# Side-chain replacements in a minibinder against Enhancer of rudimentary homolog

The starting design was a helical minibinder of 72 residues, modelled with its first and third helices lying across the β-strands of its target, Enhancer of rudimentary homolog from Oomycota. All structures and binding effects described here were computed, not measured.

Target sequence: MEYRKSKHTIILVQYTEDPNSRTYLDFESVNGAMDGVVKMYEAKLKQLNPSKRNITYDIQDLYNYIDSLADLSTLVLDLETKTYLPSGKEWIKKKIFQVLRNQAS

Starting binder sequence: QSLEEIARRIFRMLYRRGMTAEAYEKSGREVAKRLLEFAYPRLRKREREEVERLFDEMHEELKREEAARAAQ

The two are predicted to dock like this:
């Protein structure tokens, strides 16, 4: 129960080439942060396709979205050292795949 | 958004329950600087230095709180 409360995860994102599009979001867990990235993409799809009742995409479409972001990275609190470990887009893609695979089961 | 609000937002995000003054010195200071530079790229040098000074003030307060608890 308490194991999820201590992996504080910060997402740093720059949506476009404009530096004013930079922001950060924090989450209680890695899985929460990965779901947050998926939700960012789904919100973009709804914005681009407002007349569609159901939005569908494959994992490659999500990876292409991630690659289209001007910047995307995470800082994950390491429980042993109490330091934040940085990770980039490739690590995020792998973690998202794991989250989505687990949801499909 | 005031410089104090920026400083408090970043500091509190990093010092979730259980964060120590020592952990800030080891890692949190660099993370705070990274978040500041990333999310607030339009701050002038003087403004950035003021936010960093506020981080140091909040760090000193945390050290005092830890010392007070240890004396109990």
């Amino acid at each position: 129960m308490e194991y999820r409360k201590s992996k504080h995860t910060i997402i740093l994102v720059q949506y476009t080439e404009d530096p004013n599009s930079r922001t950060y979001l924090d989450f209680e867990s890695v899985n929460g942060a990965m779901d947050g990235v998926v939700k960012m993409y789904e919100a973009k799809l709804k914005q681009l396709n407002p007349s569609k009742r159901n939005i569908t995409y494959d994992i490659q479409d999500l990876y292409n979205y991630i690659d289209s972001l001007a910047d995307l990275s995470t800082l994950v609190l390491d429980l042993e050292t109490k330091t934040y470990l940085p990770s980039g887009k490739e690590w995020i893609k792998k973690k998202i795949f794991q989250v989505l695979r687990n949801q499909a089961s | 958004q005031s410089l104090e609000e920026i400083a408090r937002r970043i500091f509190r995000m990093l010092y979730r329950r259980g964060m120590t003054a020592e952990a800030y010195e080891k890692s949190g200071r660099e993370v705070a600087k990274r978040l500041l530079e990333f999310a607030y790229p339009r701050l002038r040098k003087r403004e950035r230095e003021e936010v960093e000074r506020l981080f140091d003030e909040m760090h000193e307060e945390l050290k005092r709180e830890e010392a007070a608890r240890a004396a109990q």

From binder helix 1, R9 rested against target Y24, M13 against target H8, I10, Y24 and D26, and L14 against target Y84. From helix 3, V31, L35, F38 and A39 covered a largely nonpolar strip formed by target Y84, I10, L12, V13, R22 and Y24. Binder loops lined the edges: S27 hydrogen-bonded to the backbone of target Y84, while P41 and R42 met target P19 and N20, respectively.

## Trial 1. L14I

Predicted affinity after L14I stood about level with that of the starting design, which remained the running best. Leucine in helix 1 had leaned on target Y84, whereas isoleucine only grazed the ring. A nonpolar side chain of equal size apparently sufficed despite the looser fit.

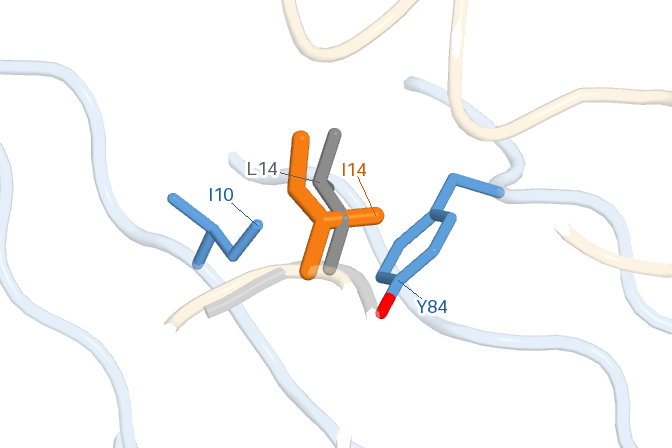
L14I beside target I10 and Y84, with the old side chain in gray, the new one in orange and target residues in blue. Here and below, any dashes link polar atoms that lie close in one sampled model; a bond that most other predictions lack is treated as absent in the text.

## Trial 2. L35F

With L35F in place, the binder was predicted to underperform the running best by a wide margin. Leucine in helix 3 had contacted target I10, L12 and Y24, and phenylalanine kept only the latter two. Binder R9, S27 and R42 also lost packing, suggesting that the larger ring disturbed the seating of the whole binder.

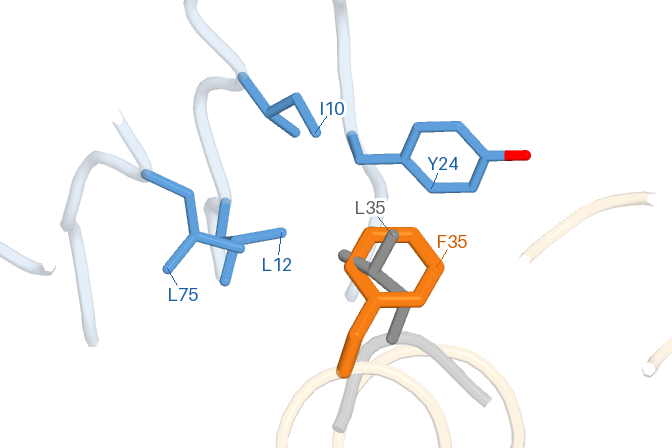
L35F with target I10, L12, Y24 and L75.

## Trial 3. M13I/F38L

M13I/F38L, when placed in the running best, seemed highly unfavorable to predicted binding. Binder M13 had anchored helix 1 around target Y24, and F38 had joined helix 3 to target L12, V13 and R22. The variant could not be positioned reliably on the target, so its contacts were unknown, and the loss could not be assigned to either replacement alone.

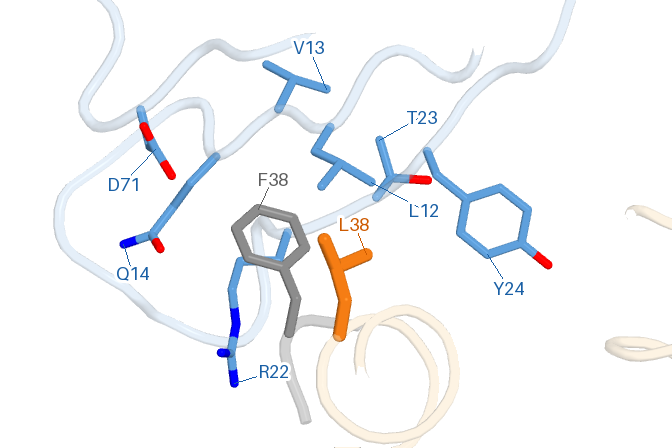
F38L with target L12, V13, Q14, R22, T23, Y24 and D71.

## Trial 4. R12E/R42S

R12E/R42S was predicted to help binding, and both replacements were carried forward. Position 12 in helix 1 had no persistent target contact before or after, while serine in the loop gave up the arginine's hydrogen bond to target N20. These contacts did not explain the gain. Reduced positive charge may have contributed, but neither replacement was tested separately.

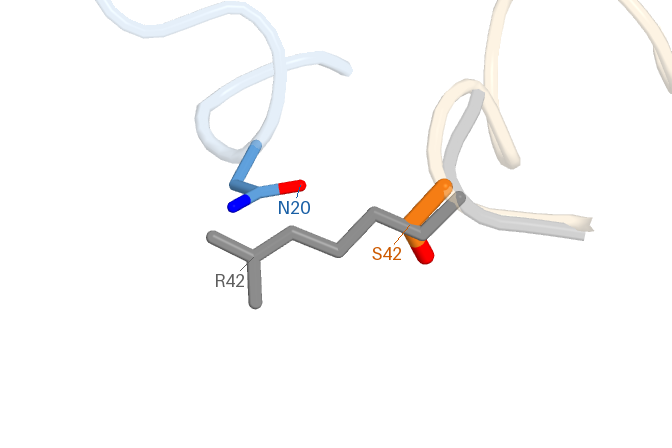
R42S beside target N20.

## Trial 5. G18W

Computed affinity after G18W fell below that of the running best. The loop glycine had only brushed target Y3, whereas tryptophan reached target S6, H8, E28 and L77 and hydrogen-bonded to H8. Binder M19 also gained contact with target Y84, but binder R17 lost its packing against target H8 and E28. The indole may have displaced a more useful interaction, or the loop may have needed glycine's flexibility.

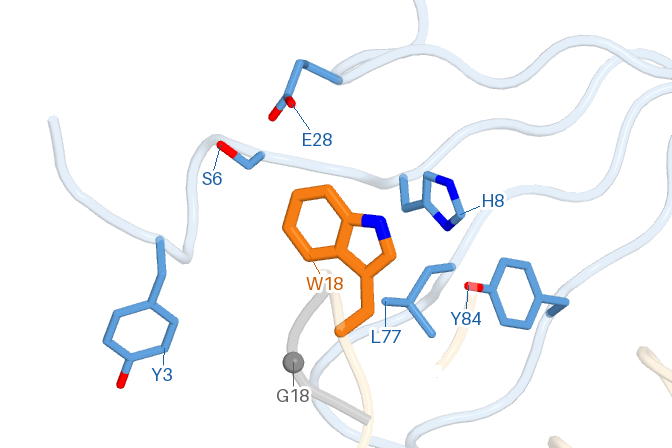
G18W with target Y3, S6, H8, E28, L77 and Y84.

## Trial 6. M13W

Carrying M13W, the binder fell far short of the running best in the predictions. Methionine had fitted among target H8, I10, Y24 and D26, and no dependable binding arrangement emerged with tryptophan. This site probably accommodated a slender, flexible chain much more readily than a rigid double ring.

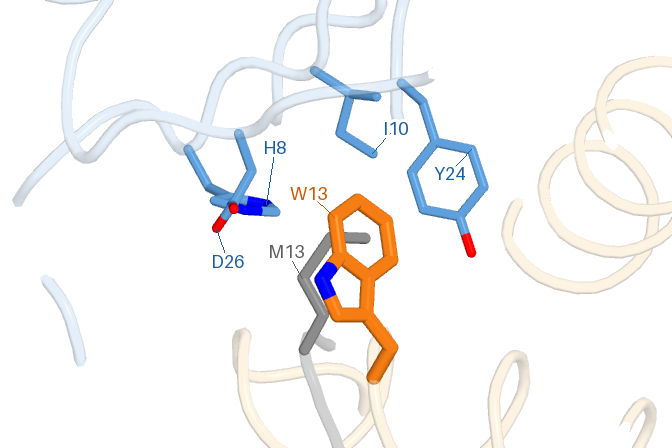
M13W with target H8, I10, Y24 and D26.

## Trial 7. F38D

Introduced into the running best, F38D appeared very damaging to modelled binding. Phenylalanine had lain against target L12, V13 and R22, and with aspartate the binder's placement became uncertain. Exchanging a ring for a short, charged group plausibly sacrificed nonpolar contact on which this particular version of the binder depended.

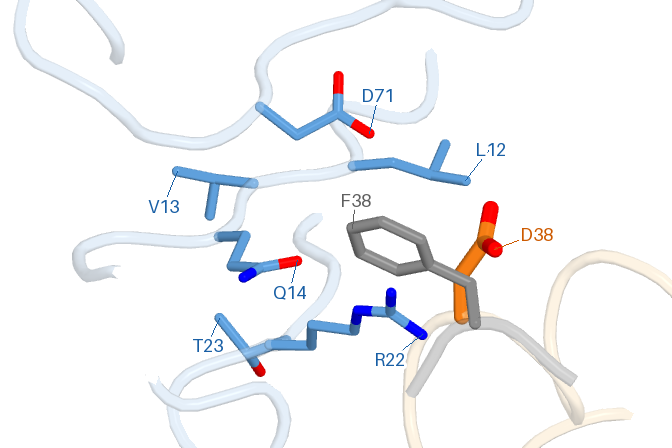
F38D, laid onto the earlier design's pose, with target L12, V13, Q14, R22, T23 and D71.

## Trial 8. V31A

V31A was predicted to hurt binding severely. Alanine in helix 3 still met target Y84, as valine had. Binder A23 and R34 gained contacts with target K82 and P86, respectively, while binder R17 lost packing against target E28. These shifts did not readily explain so large a drop, although removing two methyl groups may have left the interface underfilled.

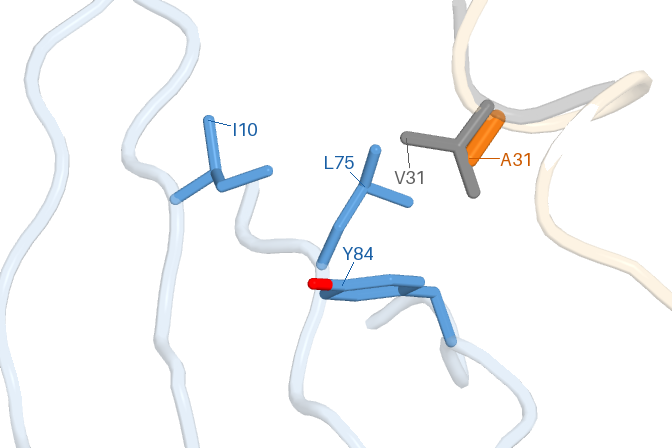
V31A with target I10, L75 and Y84.

## Trial 9. R17K/E37I

Expected affinity after R17K/E37I stood below that of the running best. Arginine in helix 1 had contacted target H8 and formed salt bridges with target D26 and E28, whereas lysine held no lasting contact despite its like charge. Position 37 in helix 3 only skimmed target R22 in either form. The lost salt bridges were the likelier cause, though the two replacements were not separated.

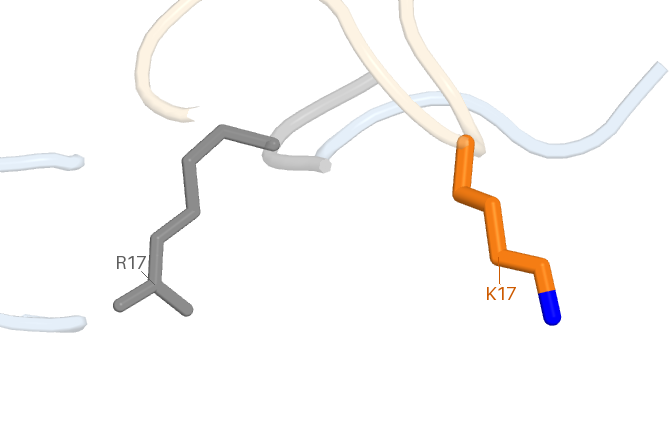
R17K, with the old binder laid onto the new pose and no target residue close enough to be drawn.

## Trial 10. R17Y

With R17Y in place, the modelled binder performed far worse than the running best. Tyrosine preserved the packing against target H8 and E28 but could not form the salt bridges to target D26 and E28. Taken with the preceding trial, this suggested that the acidic patch favored both the charge and the long, forked shape of arginine.

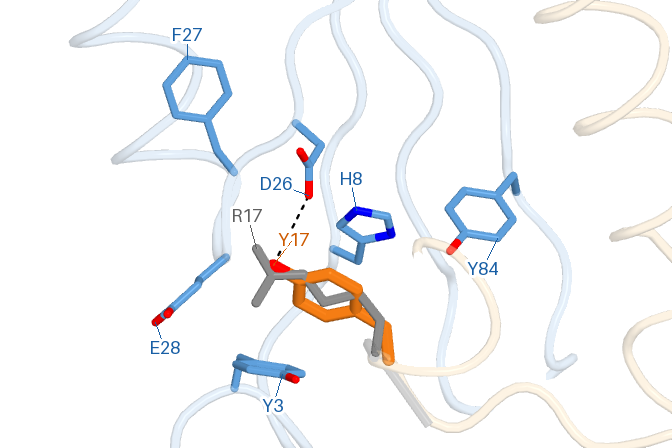
R17Y with target Y3, H8, D26, F27, E28 and Y84.

## Trial 11. I10M

I10M in binder helix 1 seemed unfavorable to predicted binding relative to the running best. Isoleucine had sat against target Y24, which methionine scarcely reached. The branched, less mobile side chain may have offered the ring a firmer surface.

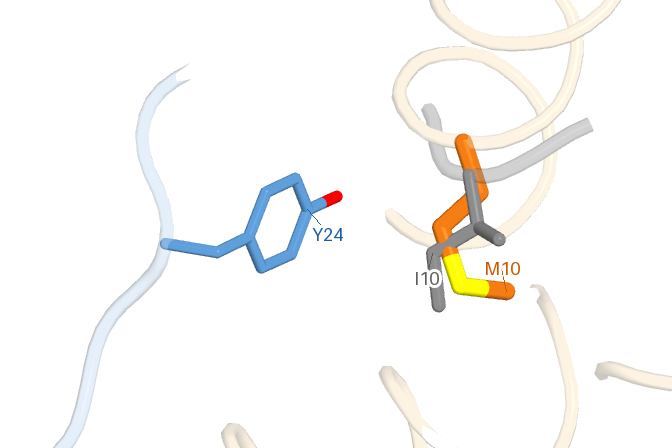
Binder I10M beside target Y24.

## Trial 12. L14T

L14T was computed to weaken binding greatly. Threonine lost the leucine's contact with target Y84, and binder R17 lost its packing against target H8 and E28 and its salt bridge to target D26. Binder R16 engaged target H8 and E28 instead. Since isoleucine had been tolerated, position 14 probably required nonpolar bulk, perhaps to keep helix 1 aligned.

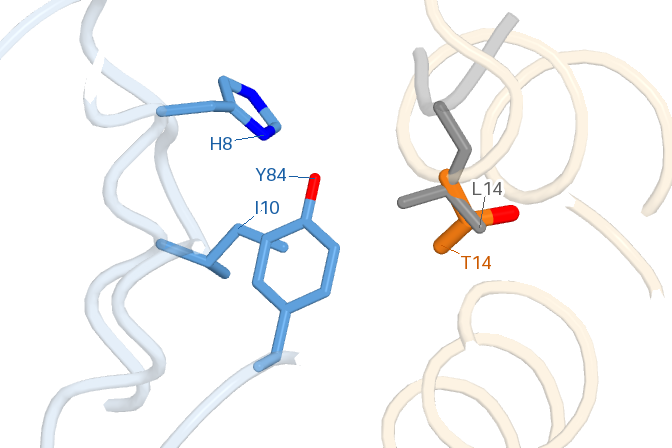
L14T with target H8, I10 and Y84.

## Trial 13. Y15K

Predicted affinity after Y15K rose above that of the running best, and the replacement was carried forward alongside R12E/R42S. Neither tyrosine nor lysine at this helix 1 position made sustained contact with the target, so the contacts offered no explanation. Lysine generally suits an exposed helix surface, which may have helped indirectly.

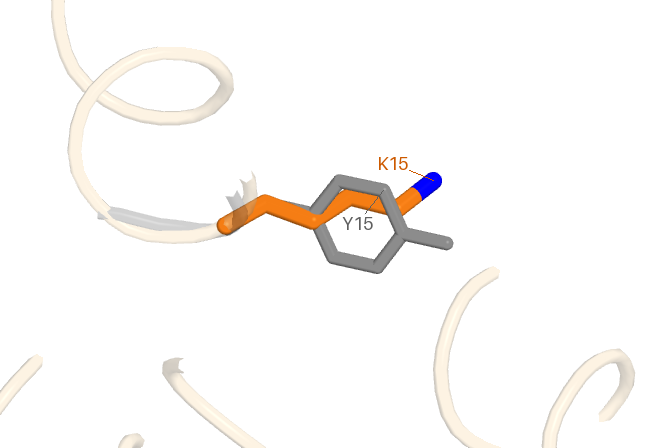
Y15K, with no target residue near enough to be drawn.

## Trial 14. F38D

With F38D in place, now on the background containing Y15K, the binder roughly matched the running best in predicted binding and was not adopted. Aspartate gave up target L12 and V13 but contacted target T23 and formed a salt bridge with target R22. Binder E22 and A23 gained contact with target K82, and binder K26 bonded to the backbone of target T81, while binder R9 and I10 released target Y24.

The new interactions may have offset the missing ring. Why this had not happened in trial 7 was unclear, leaving the tolerance for aspartate in doubt.

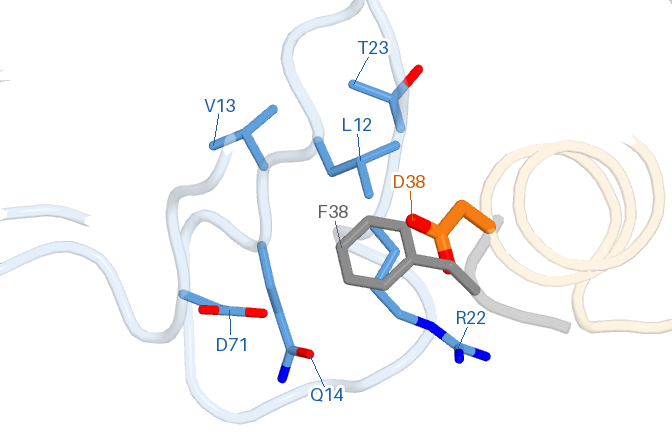
F38D with target L12, V13, Q14, R22, T23 and D71.

## Trial 15. F38Y/Y40V

F38Y/Y40V seemed inconsequential for computed binding, and the running best was retained. Tyrosine at position 38 kept the phenylalanine's partners, added target T23 and hydrogen-bonded to target D71. Valine in the following loop lost a marginal contact with target Y24. Changes elsewhere may have cancelled out: among them, binder R17 gained a salt bridge to target E28, while binder M13 parted from target I10.

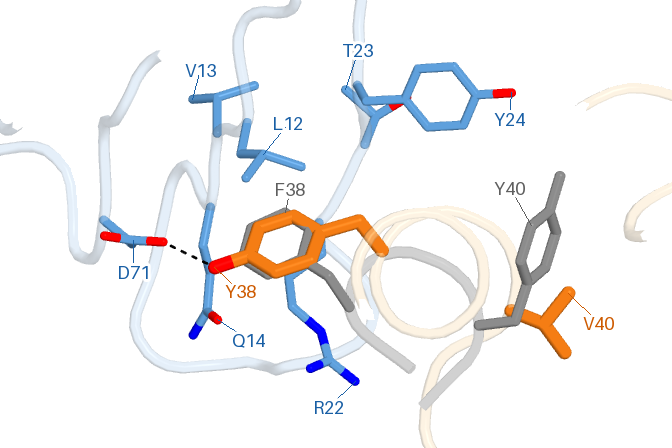
F38Y/Y40V with target L12, V13, Q14, R22, T23, Y24 and D71.

## Trial 16. R9I

R9I was predicted to impair binding. Arginine in helix 1 had lain along target Y24 and hydrogen-bonded to it, whereas the shorter, nonpolar isoleucine made only glancing contact. Binder I10 and M13 also lost packing against target Y24 and H8, respectively. Gains elsewhere, including contact between binder V31 and target L75, apparently did not compensate for a looser helix 1.

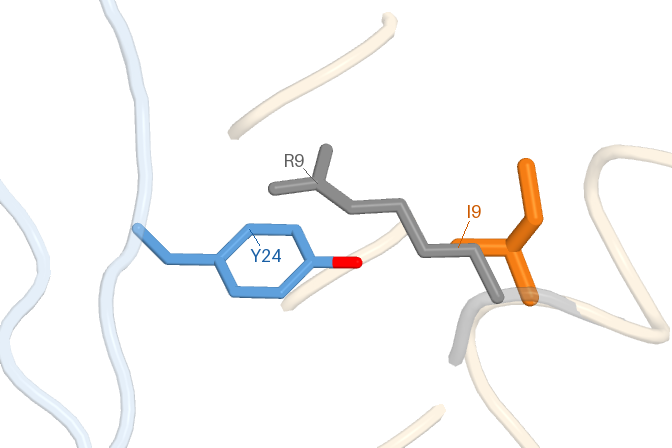
R9I beside target Y24.

## Trial 17. A23I

Modelled affinity after A23I stood above that of the running best, and the replacement was carried forward. Alanine in helix 2 had hardly reached target K82, whereas isoleucine settled against both target L77 and K82. Binder E22 gained a salt bridge to that lysine and binder R17 gained packing against target D26, although binder R9 and I10 lost hold of target Y24. The added nonpolar bulk probably filled a gap and brought helix 2 into the interface.

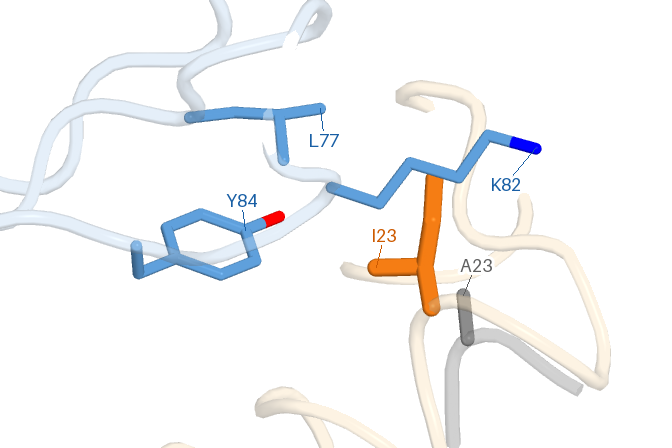
A23I with target L77, K82 and Y84.

## Trial 18. R17Q/S27W

With R17Q/S27W in place, the binder was predicted to trail the running best by a large margin. Glutamine contacted target H8 and hydrogen-bonded to target E28 but lost the salt bridge to target D26. Tryptophan in the loop spread over target K82, T83 and Y84, and the hydrogen bond to the target backbone moved from Y84 to K82. Binder E22 and I23 lost their respective contacts with target K82 and L77. Lost charge, crowding near helix 2, or both could have been responsible.

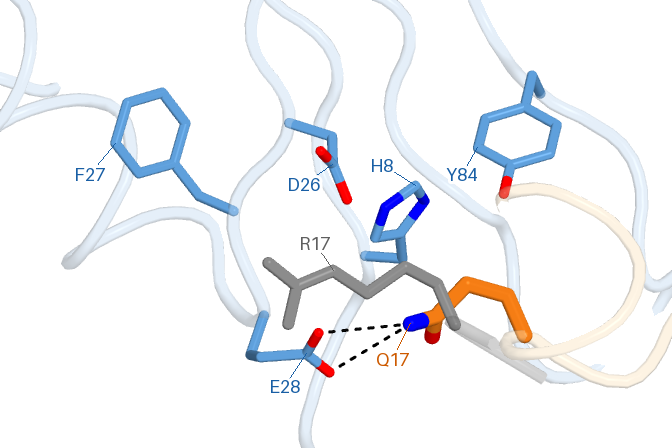
R17Q with target H8, D26, F27, E28 and Y84.

## Trial 19. R34M/F38W

R34M/F38W, when placed in the running best, appeared to leave predicted binding about unchanged and was not carried forward. In helix 3, methionine kept the arginine's contact with target L75 and added target L12. Tryptophan extended the phenylalanine's footprint to target Q14, T23 and D71 and hydrogen-bonded to the T23 backbone, while binder R17 lost packing against target D26. The site seemed to have room for a larger ring, without a net benefit in this pairing.

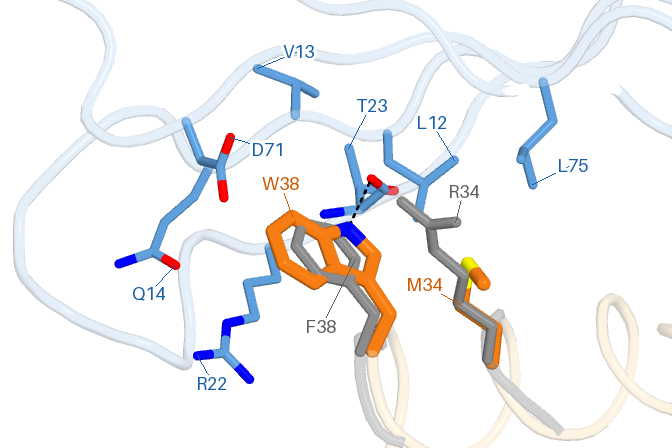
R34M/F38W with target L12, V13, Q14, R22, T23, D71 and L75.

## Final design and target preferences

The best design overall came from trial 17 and carried R12E/Y15K/A23I/R42S. It was predicted to bind far better than the starting design, and its interface was modelled with confidence.

Final binder sequence: QSLEEIARRIFEMLKRRGMTAEIYEKSGREVAKRLLEFAYPSLRKREREEVERLFDEMHEELKREEAARAAQ

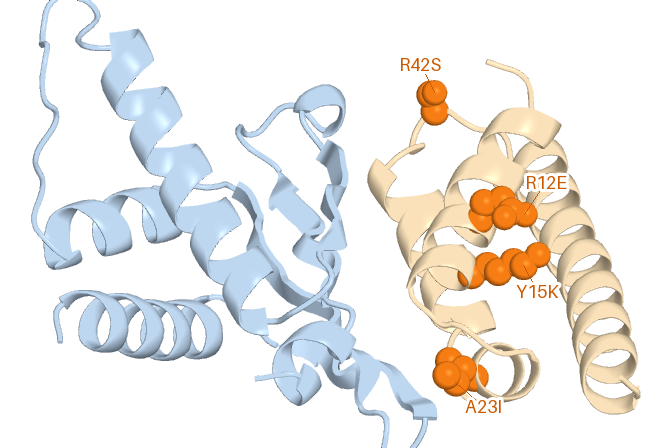
The whole final complex, with the target in pale blue, the binder in pale orange and side chains that differ from the start as orange spheres.

The predictions favored a closely fitted nonpolar core on the target's strands: binder M13 against target Y24 and D26, binder V31 against target L75 and Y84, and binder L35 against target I10, L12 and Y24. Around this core they favored arginine at position 17 for the acidic patch at target D26 and E28, and isoleucine at 23 for target L77 and K82. Binder E22 and S27 supplied polar links to target K82 and the Y84 backbone. Leucine or isoleucine served at binder position 14, and an aromatic ring was the most consistent choice at 38. Y15K and the pair R12E/R42S were also favored, although the new side chains added no target contact.

The predictions argued against large rings at binder positions 13, 18 and 35, smaller side chains at 14 and 31, and giving up the arginine at 17, as well as against R9I and I10M. Additional contacts alone did not ensure better predicted binding, and the favored designs preserved both the fit of the core and the charge pairing at its edge.